Client: My starting design is this 78-residue minibinder: MTITITLGDIIIKLRFYKNGSVEFEFEDKNGKRLPEEQRKALRNMLKSLGFDKGFIPLNNAVYFDEKEPKKKKKKKKK

Its target is a DUF1566 domain-containing protein from Anaerovibrio: MINLYCNNPTAGKKDGTAISQDNTQTAPLAVTLKLQEQKAVKCAIRTDTGYKTVDGVNISFAYYDGAEYQTTGGNIGNWYVCMDNNYSTAEDALSKGKWGHSADITADVTDTNVILWVKYDATNETTPINDTSTAVCLKTTVEAV

Backbone model:
């Protein structure tokens, strides 16, 4: 299996706290901010030991409509991802990152951390409504090694 | 759940997850991992049958800090 990790994960290590899957909400990737702010969090992806990805990894966002995940809807448009480039802080990543709604990793992802950054952009929001309906969407093929 | 399929001297192991994703393992009859070119061919066959549709949704949450909680309570209807 492949997972997303938070809590200051280190490149090439196996640290970090696993993010919950499948809309279980037991350990979400949480961003806390004020209206008109942006905030980034450091993340990692890695496989379980004994597995690797094949044919790359696509990272995007999906919206849970109450029954299934959709590629449009909700606040998908406020979530962004960028690949790491040795950013020392979230503020560094915010100012220098090449942010988009998706990212691709062409190399195999293995059982050590590949660092990426995720942000929420509340710049154009006018009401402070909490939202748990969005997910980071990892699309890949995983194979035992 | 793991399903094992035997095709002659080839063993295909599929581990299924709730979100529809599948993990692959390809072995010979002795449990040894198949050569890379054989694994690539088997992956492509499985993908053509729809076993590449898995994605893993990792839960996000956004929480807004309330300005001055006492004052925010008073603005509930305004």
């Amino acid at each position: 299996m492949i997972n997303l990790y938070c809590n200051n994960p280190t490149a090439g290590k196996k640290d970090g706290t696993a993010i919950s899957q499948d809309n279980t909400q037991t350990a979400p990737l949480a961003v806390t901010l004020k209206l008109q702010e942006q905030k980034a969090v450091k993340c990692a992806i890695r496989t379980d030991t004994g597995y690797k990805t094949v044919d790359g990894v696509n990272i995007s966002f999906a919206y849970y409509d109450g029954a299934e995940y959709q590629t449009t809807g909700g606040n998908i448009g406020n979530w962004y991802v960028c690949m790491d480039n040795n950013y020392s802080t979230a503020e560094d990543a915010l100012s220098k990152g090449k942010w988009g709604h998706s990212a691709d990793i062409t190399a195999d992802v293995t059982d050590t951390n590949v660092i990426l950054w995720v942000k929420y952009d509340a710049t154009n929001e006018t009401t402070p409504i909490n939202d748990t309906s969005t997910a980071v969407c990892l699309k890949t093929t995983v194979e035992a090694v | 759940m793991t399903i094992t399929i035997t095709l002659g001297d080839i063993i295909i192991k599929l581990r299924f997850y709730k979100n529809g994703s599948v993990e692959f393992e390809f072995e010979d009859k002795n449990g040894k991992r198949l050569p890379e070119e054989q694994r690539k061919a088997l992956r492509n066959m499985l993908k053509s049958l729809g076993f590449d549709k898995g994605f893993i949704p990792l839960n996000n949450a956004v929480y807004f800090d309330e300005k001055e909680p006492k004052k925010k309570k008073k603005k509930k209807k305004k």

How does the binder sit?

Consultant: All structures and binding outcomes here are computed rather than measured. The binder's third strand pairs with the target's Val142 and Ala144, while nearby arginines form salt bridges with target Glu143. Its long fourth strand runs between target segments around Leu29 to Leu33 and Asp131 to Leu138, making backbone hydrogen bonds on both sides.

Client: Does the p.Lys18Pro/p.Glu23Asp variant bind the target more tightly than the starting design does?

Consultant: Yes, it is predicted to bind more tightly, and it becomes the running best. The binder's shorter Asp23 still reaches target Tyr51 and Val142 and hydrogen-bonds to Met1's backbone, but stops packing against Met1. Binder position 18 remains peripheral, while Arg43 gains contact with target Thr141. These small changes don't clearly explain the gain.

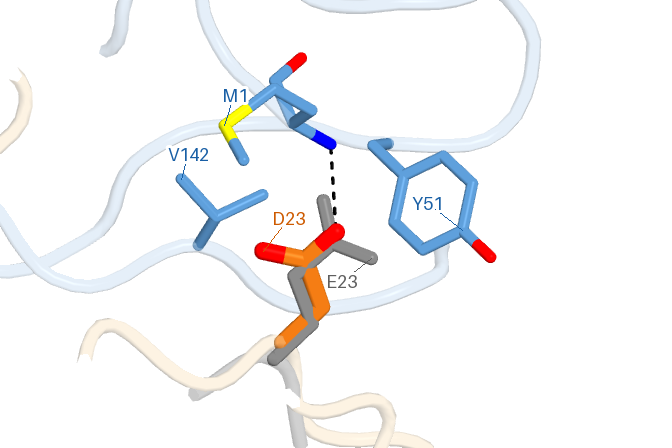
The p.Glu23Asp replacement, with the old side chain gray, the new one orange, and target Met1, Tyr51 and Val142 blue. In every panel, a dashed line is a polar contact in that particular model; some don't hold up in repeat predictions, and the text doesn't count them.

Client: Determine whether binding rises after p.Lys47Arg/p.Gly54Ala.

Consultant: Yes, predicted binding rises, and both replacements carry forward. Binder Arg47 keeps the salt bridge to target Asp55 and adds hydrogen bonds to Thr141 and Val54's backbone. Binder Ala54, where glycine only grazed the target, takes the backbone pairing with target Leu138 originally held by binder Ile56. The fourth strand's register, meaning which residues pair across it, is now two places from where it started. Either replacement could be responsible.

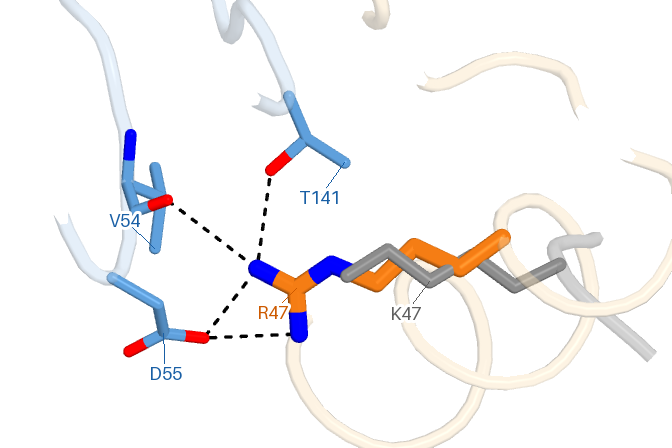
The p.Lys47Arg replacement near target Val54, Asp55 and Thr141, with the old binder overlaid on the new pose.

Client: Does the p.Ser21Tyr/p.Ala61Val variant show enhanced affinity over the running best?

Consultant: No, predicted affinity is greatly diminished. Binder Tyr21 trades serine's hydrogen bond to the target's Ile2 backbone for one to Val142. Binder Val61 keeps its pairing and adds contact with target Thr32. The binder's Phe24 loses a backbone bond to target Ala144, so the bulky tyrosine may disturb the third strand.

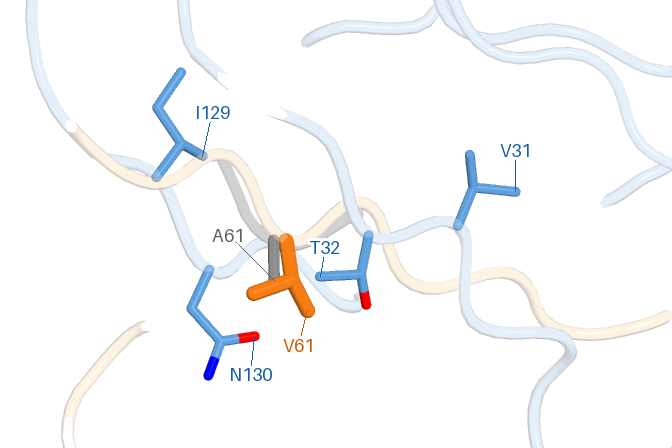
The p.Ala61Val replacement beside target Val31, Thr32, Ile129 and Asn130.

Client: Can you help me understand how p.Ile56Glu/p.Leu58His affects recognition of the target?

Consultant: Modelled recognition suffers badly. In the running best, binder Ile56 nestles against target Leu4, Ile19 and Leu138, and binder Leu58 against a patch including Leu29, Phe61 and Trp79. Glutamate hardly reaches the target, and histidine lies by target Tyr69, Ala135 and Cys137 instead. Polar side chains probably suit those greasy patches poorly.

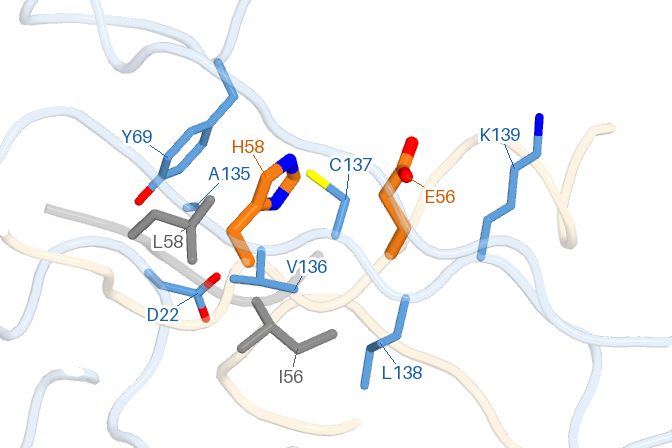
The p.Ile56Glu/p.Leu58His replacements near target Tyr69, Ala135 and Cys137, with the old binder overlaid on the new pose.

Client: Does p.Ser21Tyr/p.Leu58Lys bind more tightly than the running best?

Consultant: No, far less tightly in the prediction. Binder Tyr21 loses serine's hold on target Met1 and Ile2, and binder Phe24 loses its backbone pairing. The binder's Lys58 leaves leucine's pocket and pairs with target Val136, as in the starting register. The cost of burying a charge may contribute.

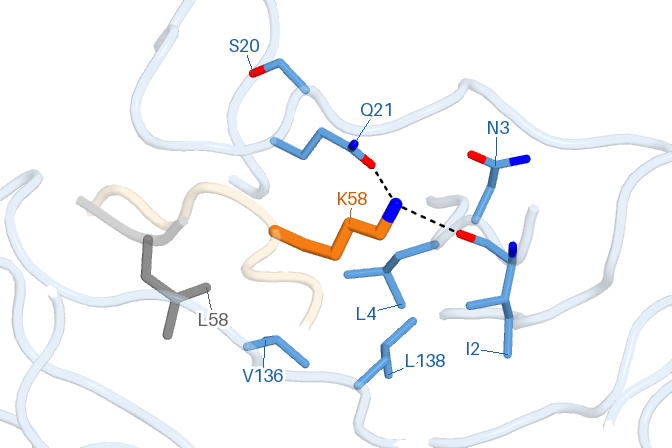
The p.Leu58Lys replacement near target Leu4, Gln21 and Val136, with the old binder overlaid on the new pose.

Client: Determine whether binding rises after p.Phe26Trp/p.Leu58Met.

Consultant: No, computed binding falls sharply. Binder Trp26 keeps contact with target Glu143 and adds a hydrogen bond. Binder Met58, although hydrophobic, also leaves the pocket for target Leu4, Val136 and Leu138. Leucine's branched shape may therefore matter, though no round changes it alone.

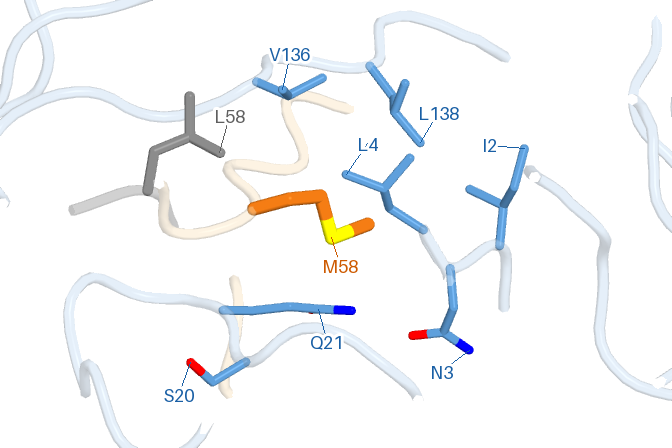
The p.Leu58Met replacement near target Leu4, Val136 and Leu138, with the old binder overlaid on the new pose.

Client: Does p.Asn44Asp/p.Asn59Glu enhance affinity over the running best?

Consultant: Yes, predicted affinity is enhanced, and both replacements are kept. Binder Glu59 preserves asparagine's backbone pairing and hydrogen bond to target Asn130, and its longer side chain also reaches Ala30. Binder position 44, previously without a steady contact, now puts a negative charge near target Asp55. That looks unfavorable, so Glu59 is the easier to rationalise, but their effects aren't separated.

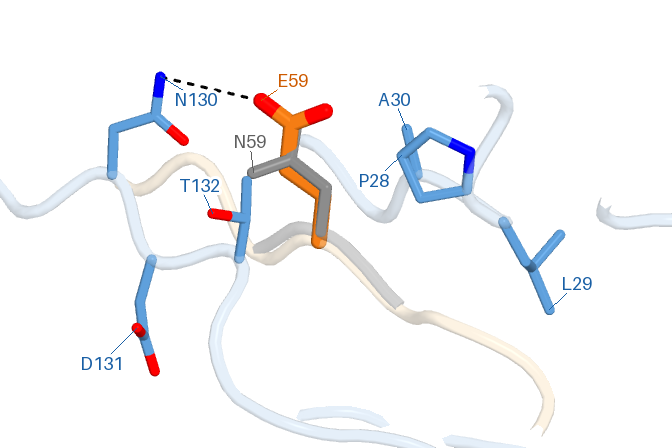
The p.Asn59Glu replacement among target Pro28, Ala30, Asn130 and Thr132.

Client: I wonder what p.Asn60Glu/p.Val62Asp does to recognition.

Consultant: Recognition is predicted to suffer greatly. Binder position 60 leaves target Trp79 and Tyr120, and position 62 leaves a hydrophobic cluster including target Leu33, Leu35 and Ile129. The strand slides, with Glu60 hydrogen-bonding to the target loop around Ser20 and Asp62 taking binder Glu59's place. The new bonds apparently cannot repay the lost packing.

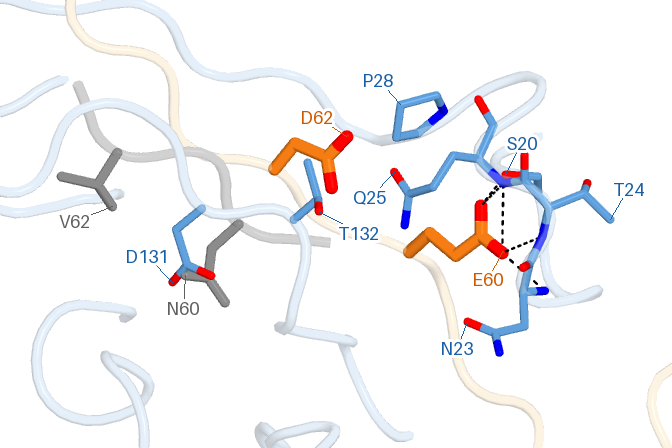
The p.Asn60Glu/p.Val62Asp replacements near target Ser20, Pro28 and Thr132, with the old binder overlaid on the new pose.

Client: Does the p.Asp23Ala/p.Ala61Tyr variant hold the target more tightly than the running best?

Consultant: No, it is expected to hold much less tightly. Binder Ala23 lacks aspartate's hydrogen bond to the target's Met1 backbone. Binder Tyr61 adds contact with target Asn130, but its neighbours lose hydrogen bonds to target Asn130 and Tyr120. Both the missing bond and crowding by the ring could contribute.

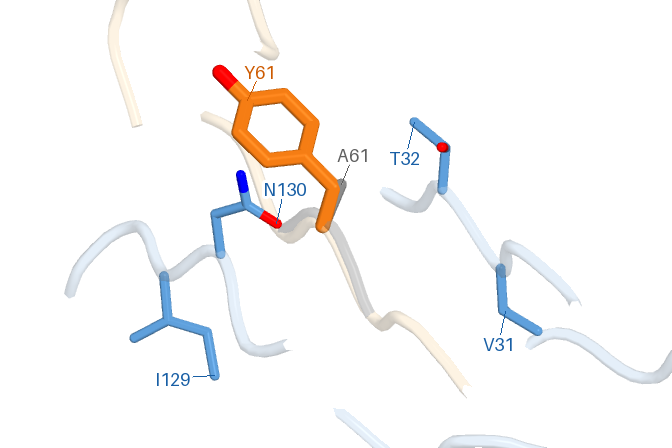
The p.Ala61Tyr replacement beside target Val31, Thr32, Ile129 and Asn130.

Client: Tell me whether binding rises after p.Asn60Pro/p.Tyr63Val.

Consultant: No, modelled binding falls. Binder Pro60 still touches target Trp79 and Tyr120, but, lacking a backbone NH and a polar side chain, loses the hydrogen bonds to Asp131 and Tyr120. Binder Val63 keeps its backbone pairing but gives up tyrosine's packing along target Thr32 to Lys34.

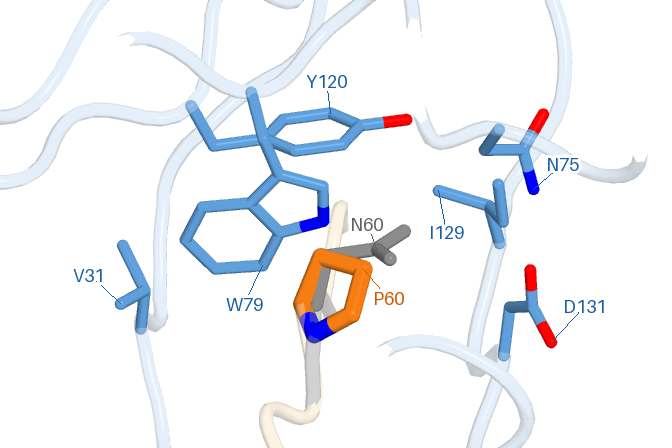
The p.Asn60Pro replacement beside target Trp79, Tyr120 and Asp131.

Client: Does p.Ile56Tyr/p.Glu59Phe show enhanced affinity over the running best?

Consultant: No, computed affinity is greatly diminished, and the pose is different. Binder Tyr56 rests against target Lys139, while binder Phe59 abandons pairing with target Leu29 and Val31 to occupy isoleucine's former patch. Tyrosine may fit that patch poorly, or phenylalanine may compete for it.

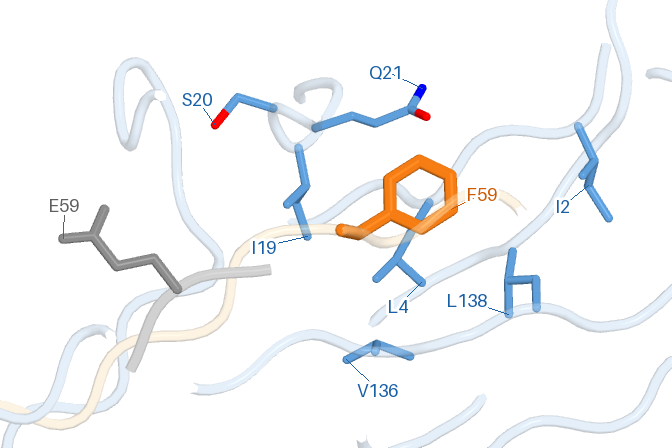
The p.Glu59Phe replacement near target Leu4, Ile19 and Leu138, with the old binder overlaid on the new pose.

Client: Help me understand the effect of p.Val22Trp/p.Phe24Asn on recognition.

Consultant: Predicted recognition suffers severely. Binder Trp22, like valine, only brushes target Val142. Binder Asn24 retains the backbone bonds but loses the ring's packing against target Thr141 and Glu143. Pairing alone may be insufficient here, though tryptophan could also strain the binder's fold.

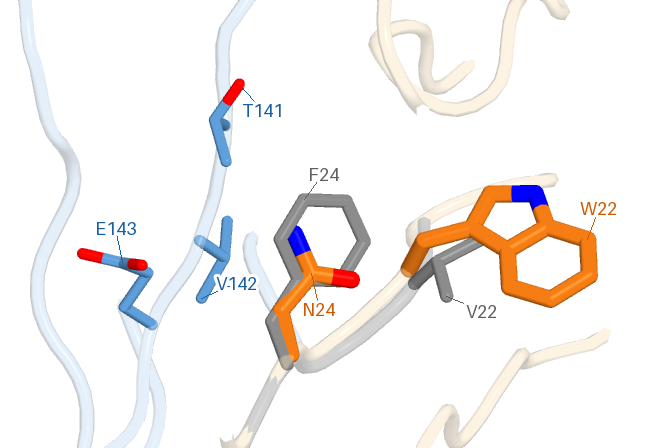
The p.Val22Trp/p.Phe24Asn replacements beside target Thr141, Val142 and Glu143.

Client: Does p.Tyr63Asp/p.Phe64Val bind more tightly than the running best?

Consultant: No, about as tightly by prediction, so the running best stands. Binder Asp63 keeps only its backbone pairing with target Leu33, and binder Val64 still touches target Pro128 but not Leu35. Binder Asp65 also loses its salt bridge to target Lys34. This end of the interface seems to contribute little.

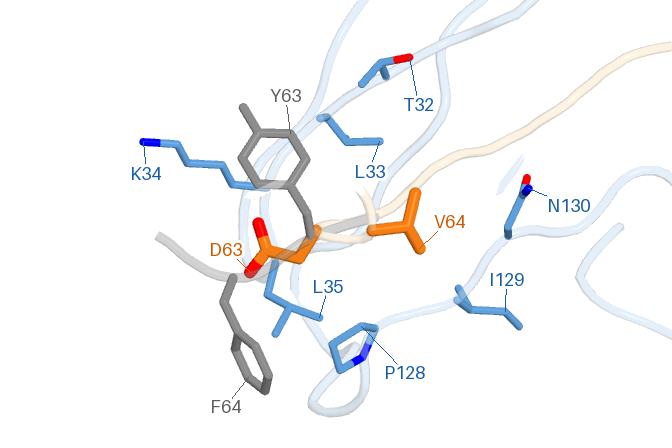
The p.Tyr63Asp/p.Phe64Val replacements beside target Leu33, Lys34, Leu35 and Pro128.

Client: Determine whether binding rises after p.Ile56Phe/p.Pro57Phe.

Consultant: No, predicted binding falls steeply, and the pose shifts. Binder Phe56 pairs with target Leu138 instead of Val136, leaving Leu4 and Ile19. Binder Phe57 lies against target Ala62, Tyr69 and Cys137, without proline's backbone bond to Leu29. The rings may be too large for the running best's register.

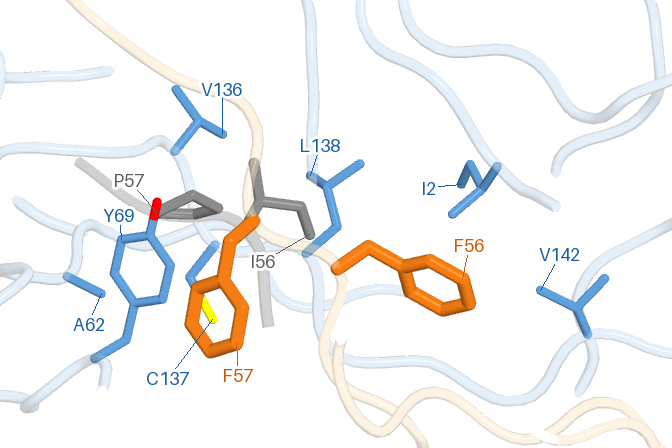
The p.Ile56Phe/p.Pro57Phe replacements near target Ile2, Tyr69 and Leu138, with the old binder overlaid on the new pose.

Client: Is affinity enhanced over the running best with p.Arg33Val/p.Ile56Thr?

Consultant: No, modelled affinity is diminished. Binder Val33 cannot make arginine's salt bridge to target Glu143 or its hydrogen bond to Ala144. The pose shifts, and binder Thr56 also slips to pair with target Leu138. Threonine branches like isoleucine but may be too small and polar to hold its patch.

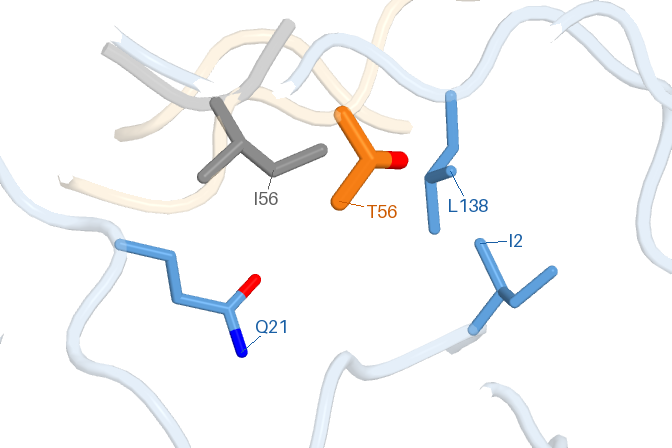
The p.Ile56Thr replacement near target Ile2, Gln21 and Leu138, with the old binder overlaid on the new pose.

Client: I wonder how well the binder recognises the target after p.Asn60Lys/p.Ala61Ile.

Consultant: Predicted recognition looks essentially the same, so neither replacement is kept. Binder Lys60 leaves target Trp79 but preserves hydrogen bonds to Tyr120 and Asp131 and adds a salt bridge to Glu125. Binder Ile61 stays paired and touches target Asn130, which loses its hydrogen bond to binder Glu59. Gains and losses plausibly cancel.

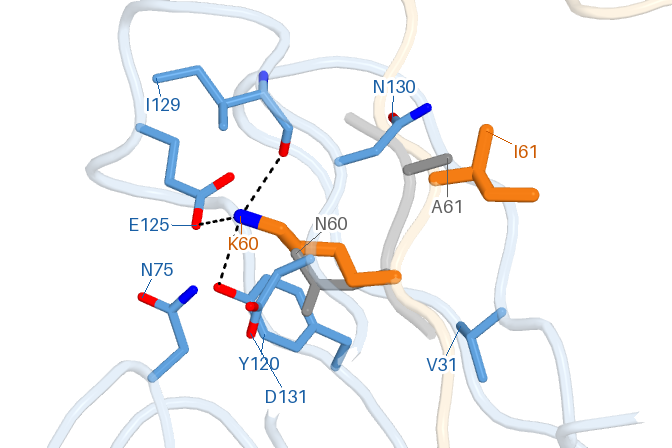
The p.Asn60Lys/p.Ala61Ile replacements among target Tyr120, Glu125, Asn130 and Asp131.

Client: Which design is best overall?

Consultant: The one carrying p.Lys18Pro/p.Glu23Asp/p.Asn44Asp/p.Lys47Arg/p.Gly54Ala/p.Asn59Glu is predicted to bind far better than the start, with a confidently modelled interface. Its sequence is: MTITITLGDIIIKLRFYPNGSVDFEFEDKNGKRLPEEQRKALRDMLRSLGFDKAFIPLENAVYFDEKEPKKKKKKKKK

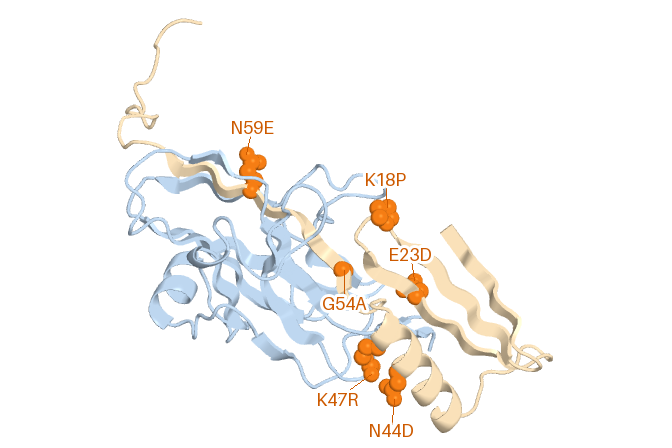
The whole final complex, with the target pale blue, the binder pale orange and side chains differing from the start as orange spheres.

Client: What does this target want from a binder?

Consultant: The predictions favor a fourth strand paired on both sides, in the register that sets binder Ala54 against target Leu138. Because replacements came in pairs, individual roles are inferred. Branched hydrophobic side chains appear to anchor it: binder Ile56 against target Leu4 and Ile19, binder Leu58 against Phe61 and Trp79, and binder Val62 against Leu33 and Leu35. Between them, the binder does well with glutamate at 59 and a hydrogen-bonding residue, asparagine or lysine, at 60.

Elsewhere on the binder, the predictions favor Asp23's hydrogen bond, Phe24's ring, and arginines at 33 and 47 facing target Glu143 and Asp55. Binder positions 63 and 64 look tolerant. The things to avoid are polar or charged anchors, methionine at 58, proline at 60, and aromatic rings at 21, 56, 57, 59 or 61. Above all, the predictions disfavor replacements that slide the strand out of this register, even when they create new contacts.